Scientist: The target is the plasmid addiction system poison protein from bacteria: MKYQCIFTKNAEKEFSKIDSYQQKKIDTWIIHNLKNCIVPRQYGKSLSGQLQRYWSYRVGNYRIICEIDDENKRIYIMTIGHRSDIYDKMIREEDILYETEKIEDEY

The starting binder is this nanobody, numbered sequentially along the chain: QVQLAESGGGLVQPGGSLRLSCSASGGSFRFFEMGWYRQAPGKQRELVASIQPLSGGDTNYADSVKGRFTISRDNVEKRVYLEMNNLKPEDTAVYYCNAQEDGVEYWGQGTQVTVSS

Co-folded model of the target and the binder:
């Protein structure tokens, strides 16, 4: 019943642009609250509008945008960014969020 | 599920350099402690270098390779590297990529490094 927490390639790219102090805070929060969690929706909230399929967690001024796969018990971290511009960027670049590298997960 | 694949091995003269690469698939690479081990014929497999998970992970090296080898990781490309400089005949071994998460280990198939005239 534990959820696996998985960074997408896009999330890793966006996370690498954040300064090291904020990266440590976000990493710590993810390890403490998301990695191997049982109730992924205990924190955060769903987004609205055309982004309503995403779940958002807050760490300070940053947002962790996820897609929760209850069937496979996985939290896909799709992107991470500052609250001031992350949603507009997601709308412009939605195709990039879905980069896949796993052959075993082909659909 | 988790698969590791090494590359970059080969034959090199003493004093030469090689760069090993290990690609990872499956799992969440960011959370892996990554390492390189080596095994020479007739000897036990030994740790060469390791790097802690997440951003800014601390590195650790065997005394015999300090100052000559450098481990690094790329969380975006899901790769770990071993830069080997000033190679010596005693560095000849099969080098294995290792990943660890929550007490579970994964191993690659190994890549041969031969340092010889």

Colleague: None of these binders has been made or tested, so every structure and outcome here is a prediction.

Scientist: What do Leu54His in the binder's CDR2 and Asp102Ser in its CDR3 do?

Colleague: That design scores far below the start. Leu54 lies against the target's helical Asp27 and Ile31, while histidine reaches only Asp27. Serine gives up Asp102's salt bridge to target Lys35 and hydrogen bond to Asn36. Either loss could matter.

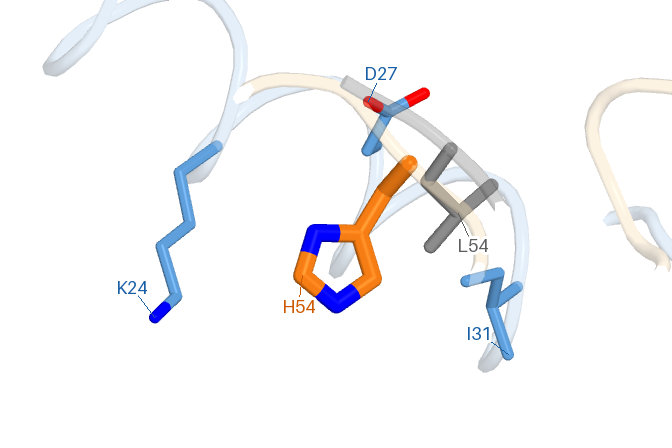
Leu54His near target Lys24, Asp27 and Ile31, with the old side chain gray, the new one orange and target residues blue. In every panel, a dashed line is a polar contact in that particular model; a bond that most other predictions lack is treated as absent in the text.

Scientist: How about Arg30Pro in CDR1, with Asp102Ala?

Colleague: It scores far below the start, with no reliable placement on the target. Arg30 rests against target Phe7, Glu12 and Phe15 and forms salt bridges with Glu12 and Asp27. Proline lacks that reach and charge, and alanine cannot pair with Lys35.

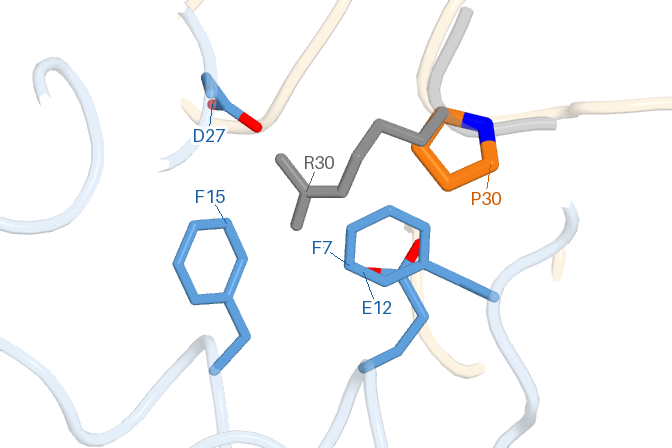
Arg30Pro, overlaid on the earlier pose, with target Phe7, Glu12, Phe15 and Asp27.

Scientist: And Ser28Met with Phe31Asn, both in CDR1?

Colleague: These also score far below the start, and the binding position becomes uncertain. Ser28 hydrogen-bonds to the backbone of Cys5 in a target strand, and Phe31 touches Cys5 and Lys35. Removing a hydroxyl and an aromatic ring together may loosen this loop's hold.

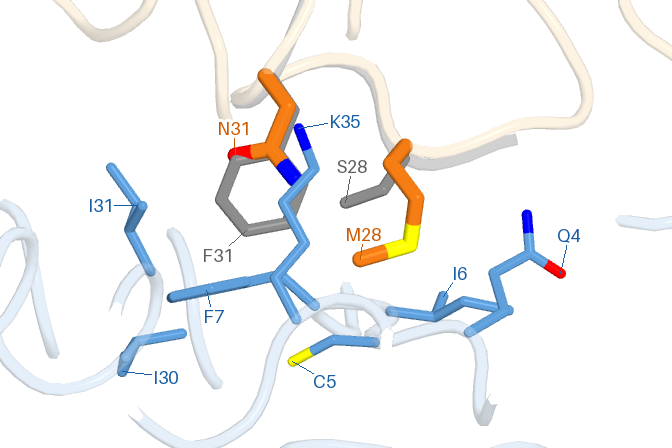
Ser28Met and Phe31Asn, overlaid on the earlier pose, near target Cys5, Phe7 and Lys35.

Scientist: What happens with Leu54Tyr and Asp102Leu?

Colleague: The result is far below the start. Tyrosine keeps leucine's contacts with target Asp27 and Ile31, but Leu102 loses the Lys35 salt bridge and only grazes Asn36. The binder's Ser28 bond to Cys5 and Glu77 salt bridge to Lys9 also disappear, suggesting a wider shift.

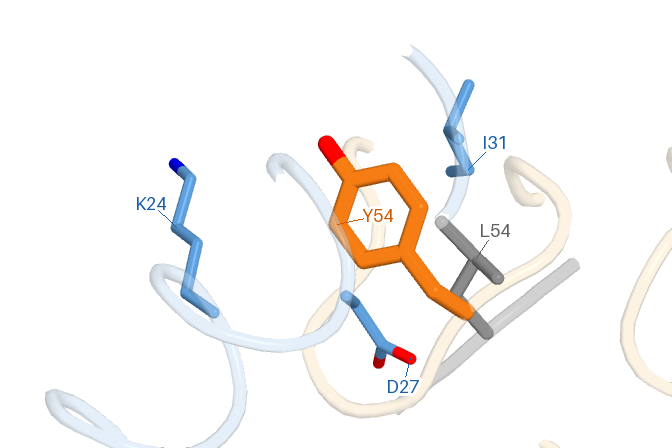
Leu54Tyr beside target Lys24, Asp27 and Ile31.

Scientist: Suppose we combine Ser28Thr with Glu101Ile in CDR3?

Colleague: The pair scores below the start. Threonine keeps the bond to target Cys5 and adds contact with Ile6. Isoleucine still touches Lys35 but cannot form Glu101's salt bridge with it, so the missing charge is a plausible cost.

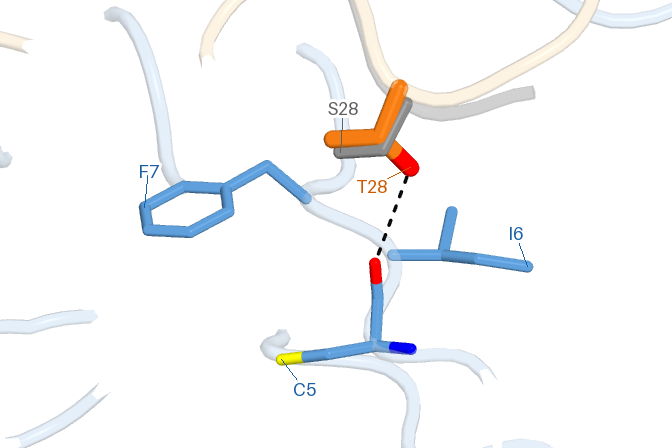
Ser28Thr beside target Cys5, Ile6 and Phe7.

Scientist: Where do Ser28Asp and Arg30Tyr land?

Colleague: Far below the start, without a dependable model of the complex. Tyrosine cannot reproduce arginine's salt bridges to target Glu12 and Asp27, and aspartate replaces the hydroxyl serving the Cys5 backbone with a negative charge. Their effects cannot be separated.

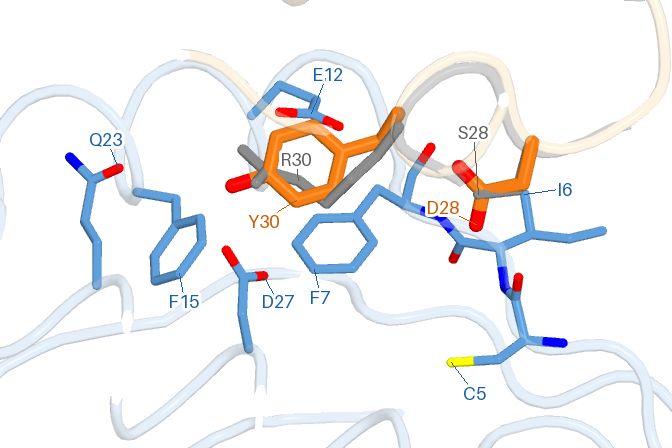
Ser28Asp and Arg30Tyr, overlaid on the earlier pose, near target Cys5, Phe7, Glu12 and Asp27.

Scientist: What about Ser28Asn with Glu101Asp?

Colleague: This design scores below the start. Asparagine keeps the bond to target Cys5 and also touches Ile6. Aspartate retains the Lys35 salt bridge, though not the longer glutamate's packing. With both polar links intact, the contacts offer no clear explanation.

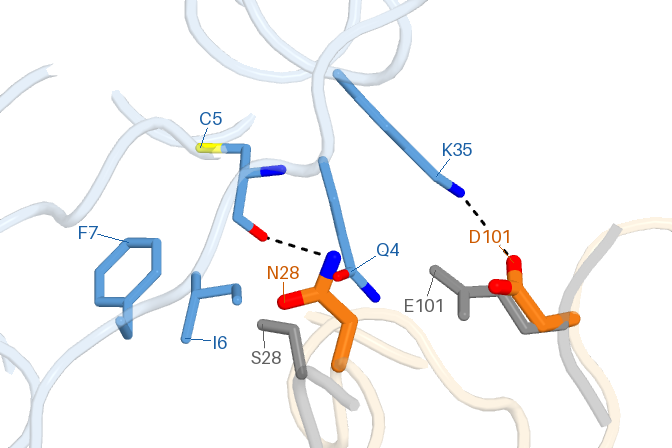
Ser28Asn and Glu101Asp with target Cys5, Ile6 and Lys35.

Scientist: And Ser28Leu alone?

Colleague: It scores far below the start. Leucine sits against target Cys5 and Ile6, but the backbone hydrogen bond is gone, as is the binder's Asp102 bond to Asn36. Nonpolar contact apparently cannot replace a polar partner for this strand.

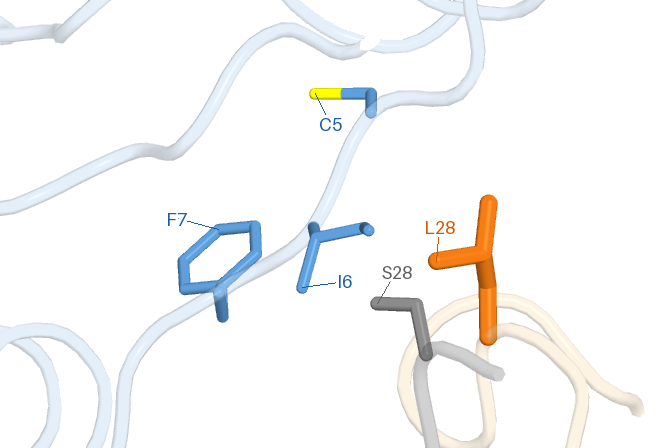
Ser28Leu next to target Cys5, Ile6 and Phe7.

Scientist: How does Ser28Thr fare alone?

Colleague: It scores above the start and becomes the best design so far. The bond to target Cys5 remains, although binder Arg30 loses its packing against Glu12 and Asp102 its bond to Asn36. Threonine's branching may steady the loop while preserving the hydroxyl. The result also points to Glu101Ile as the liability in the earlier pair.

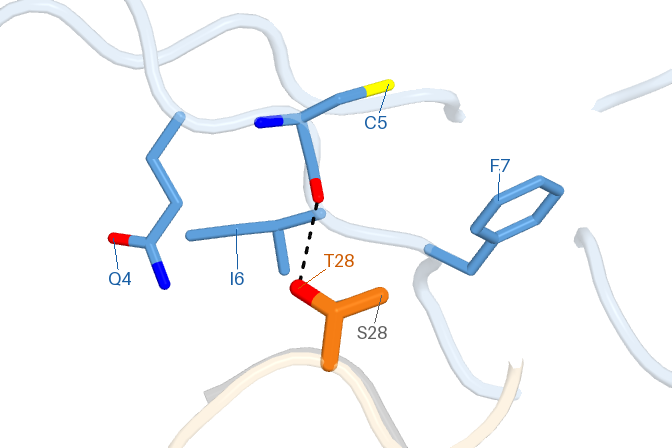
Ser28Thr alongside target Gln4, Cys5, Ile6 and Phe7.

Scientist: Carrying Thr28 forward, what do Phe31Tyr and Asp102Tyr do?

Colleague: They score below the best design so far. There, Phe31 nestles among target Cys5, Phe7, Ile30, Ile31 and Lys35. Tyrosine keeps all but Cys5 and hydrogen-bonds to Asp27, while binder Ser55 loses its own bonds to Asp27, so the new bond may be just an exchange. Tyr102 trades the Lys35 salt bridge for glancing contacts.

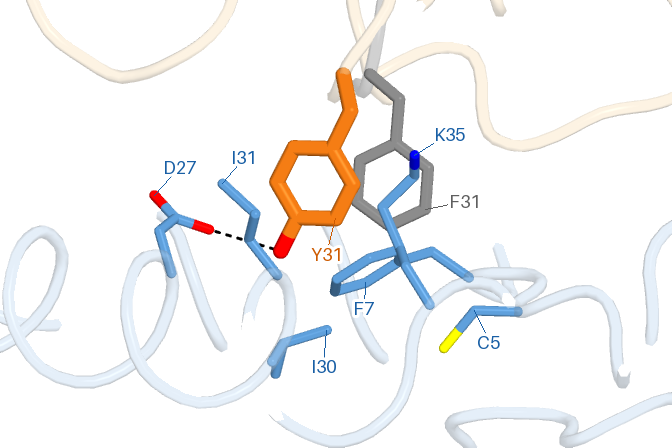
Phe31Tyr among target Cys5, Phe7, Asp27, Ile30, Ile31 and Lys35.

Scientist: And Phe31Ile with Asp102Val?

Colleague: That pair scores far below the best design so far and has no trustworthy docked position. Isoleucine is hydrophobic but may not fill the ring's space between the target's strand and helix. Valine also removes a charged partner for Lys35.

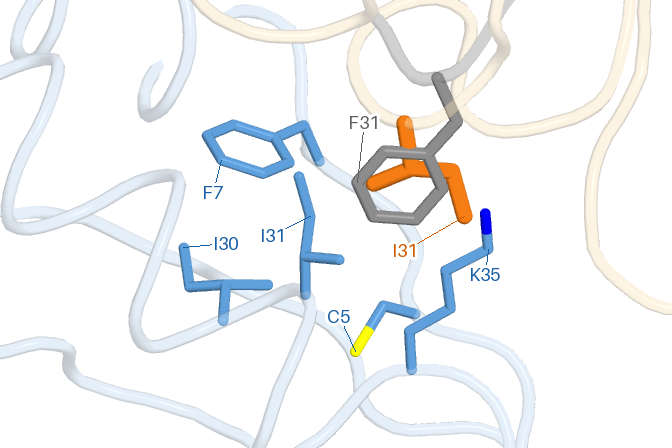
Phe31Ile with target Cys5, Phe7, Ile30, Ile31 and Lys35.

Scientist: What does Leu54Asn do by itself?

Colleague: It falls far below the best design so far. Asparagine loses target Ile31 and only brushes Asp27. Binder Arg30 regains packing against Glu12, but framework residues Val76 and Glu77 both lose Lys9. This substitution seems to disturb the fit well beyond CDR2.

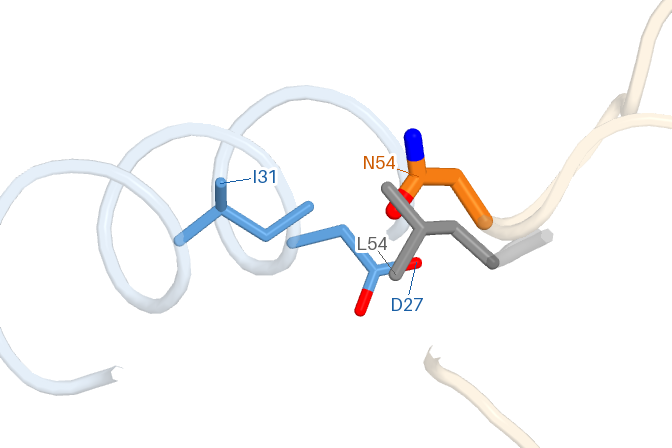
Leu54Asn near target Asp27 and Ile31.

Scientist: How about Thr28Val with Glu105Asp in CDR3?

Colleague: The design scores far below the best so far, and its placement is unresolved. Valine has threonine's shape without the hydroxyl for target Cys5. Binder Glu105 has no lasting target contact, so I suspect the valine, though an indirect CDR3 effect is possible.

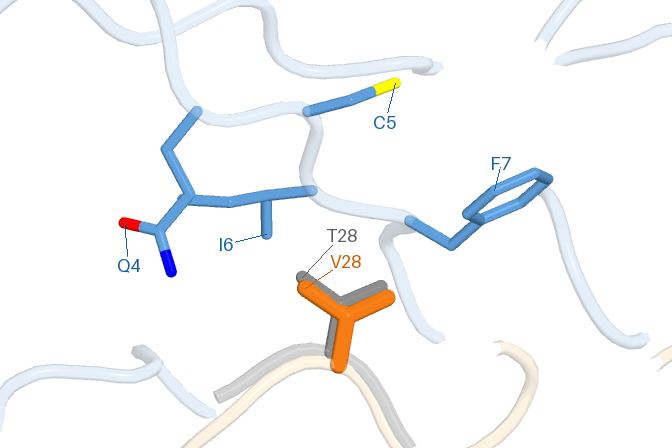
Thr28Val beside target Gln4, Cys5, Ile6 and Phe7.

Scientist: And Thr28Val with Asp102Gly?

Colleague: Again far below the best design so far, with no convincing complex. Glycine removes a salt bridge to target Lys35 and may loosen CDR3. Both valine designs fit a need for hydrogen bonding at 28, but neither isolates it.

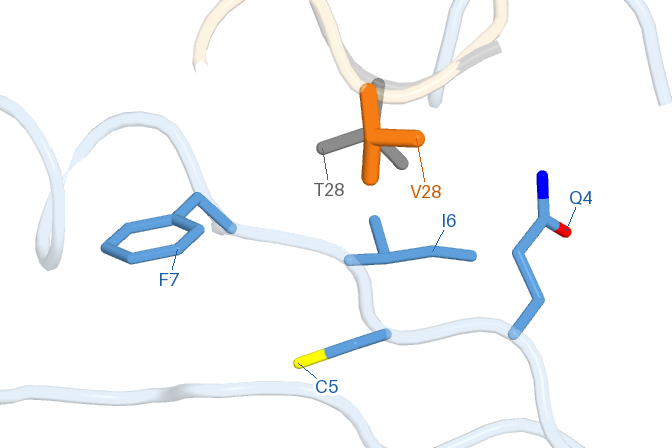
Thr28Val near the target's Cys5, Ile6 and Phe7.

Scientist: What comes of Arg30Ile with Ser55Phe in CDR2?

Colleague: They score far below the best design so far, leaving the binder's position in doubt. Isoleucine cannot pair with target Glu12 or Asp27. Ser55 hydrogen-bonds to Gln23 and Asp27, and phenylalanine puts a bulky nonpolar ring at that polar spot.

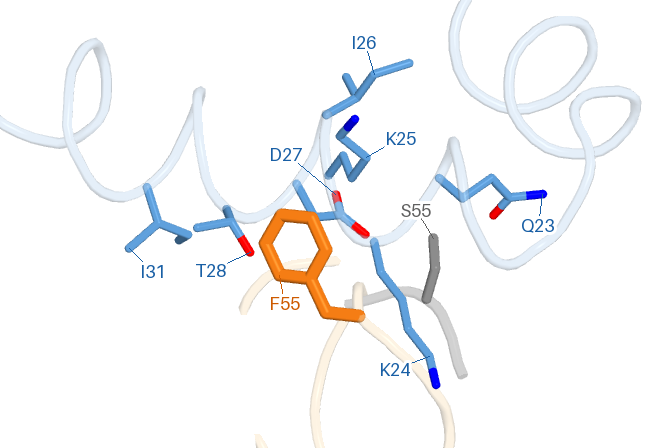
Ser55Phe, overlaid on the earlier pose, near target Gln23, Lys24 and Asp27.

Scientist: What about Phe31Glu with Ser55Arg?

Colleague: This scores far below the best design so far, and no binding mode is credible. Glutamate brings charge to the largely hydrophobic patch around target Phe7, Ile30 and Ile31. Arginine could pair with Asp27 in principle, but might crowd the space Ser55 occupies.

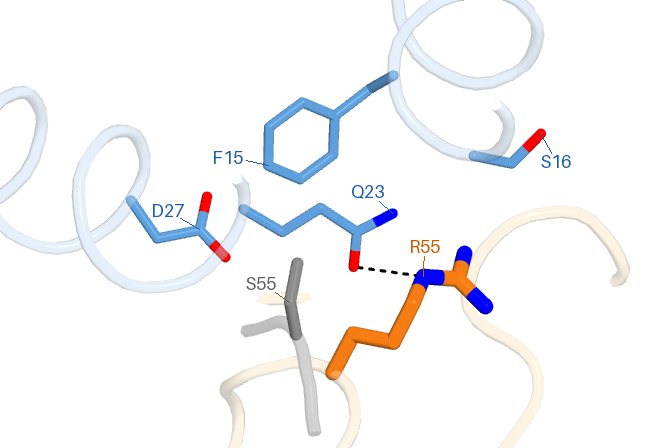
Ser55Arg with target Phe15, Ser16, Gln23 and Asp27.

Scientist: And Leu54Gly with Ser55Asn?

Colleague: Together they score above the best design so far and take its place. Glycine loses target Ile31 and hardly meets Asp27, while Asn55 touches Gln23 without serine's hydrogen bonds. Elsewhere, binder Arg30 gains a hydrogen bond to Gln23, and binder Asp58 a salt bridge to Lys24. Glycine's flexibility may let CDR2 resettle in a way Asn54 does not, but neither substitution can be credited alone.

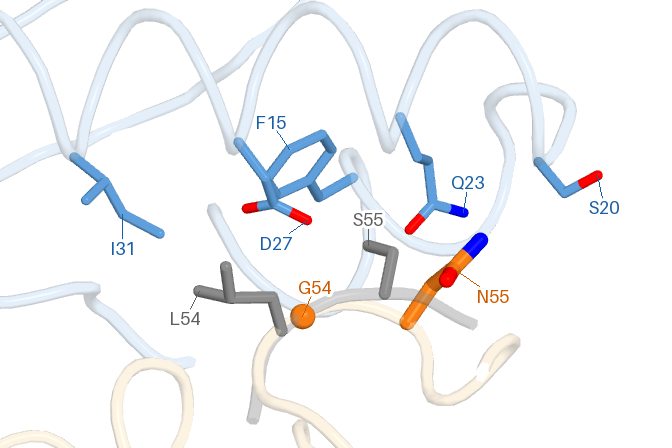
Leu54Gly and Ser55Asn near target Gln23, Asp27 and Ile31.

Scientist: Keeping those, what do Gln52Thr in CDR2 and Glu101Asp do?

Colleague: They score above the best design so far and are kept. Neither residue at 52 holds a stable target contact, and Asp101 preserves the Lys35 salt bridge with less packing. Binder Asn75 now touches Glu12, while the Asn55 contact with Gln23 and the Asp58 bridge to Lys24 vanish. The contacts do not readily explain the gain.

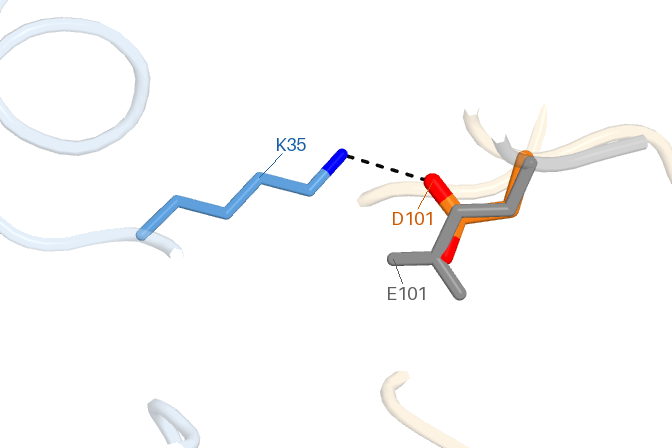
Glu101Asp beside target Lys35.

Scientist: Which design is best overall?

Colleague: That one, carrying Ser28Thr, Gln52Thr, Leu54Gly, Ser55Asn and Glu101Asp. It scores far above the start, and its interface is predicted with confidence: QVQLAESGGGLVQPGGSLRLSCSASGGTFRFFEMGWYRQAPGKQRELVASITPGNGGDTNYADSVKGRFTISRDNVEKRVYLEMNNLKPEDTAVYYCNAQDDGVEYWGQGTQVTVSS

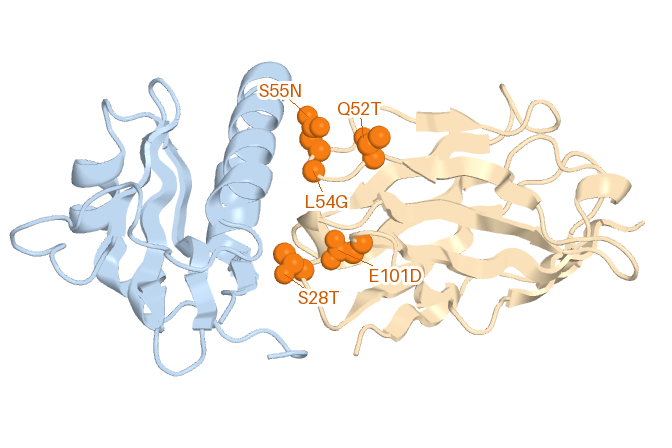
The final complex, with the target pale blue, the binder pale orange and side chains differing from the start as orange spheres.

Scientist: So what does this target want from a binder?

Colleague: The predictions favor an interface centered on CDR1. Position 28 suits a small hydroxyl side chain, preferably threonine, bonded to the target's Cys5 backbone. Arg30 lies against Phe7 and Phe15 while pairing with Glu12 and Asp27, and Phe31 fills the patch around Phe7, Ile30 and Ile31. In CDR3, acidic residues at 101 and 102 both engage target Lys35. The framework adds Asn75 and Val76 against the helix bearing Glu12, and Glu77 paired with Lys9. In CDR2, Gly54 with Asn55 is favored despite little direct contact.

The predictions discourage nonpolar side chains at 28, asparagine alone at 54, bulky residues at 55, replacing Arg30 or Phe31, and neutralizing 101 or 102. Most of those cautions come from paired substitutions, so the evidence for individual positions is firmest at 28 and 54.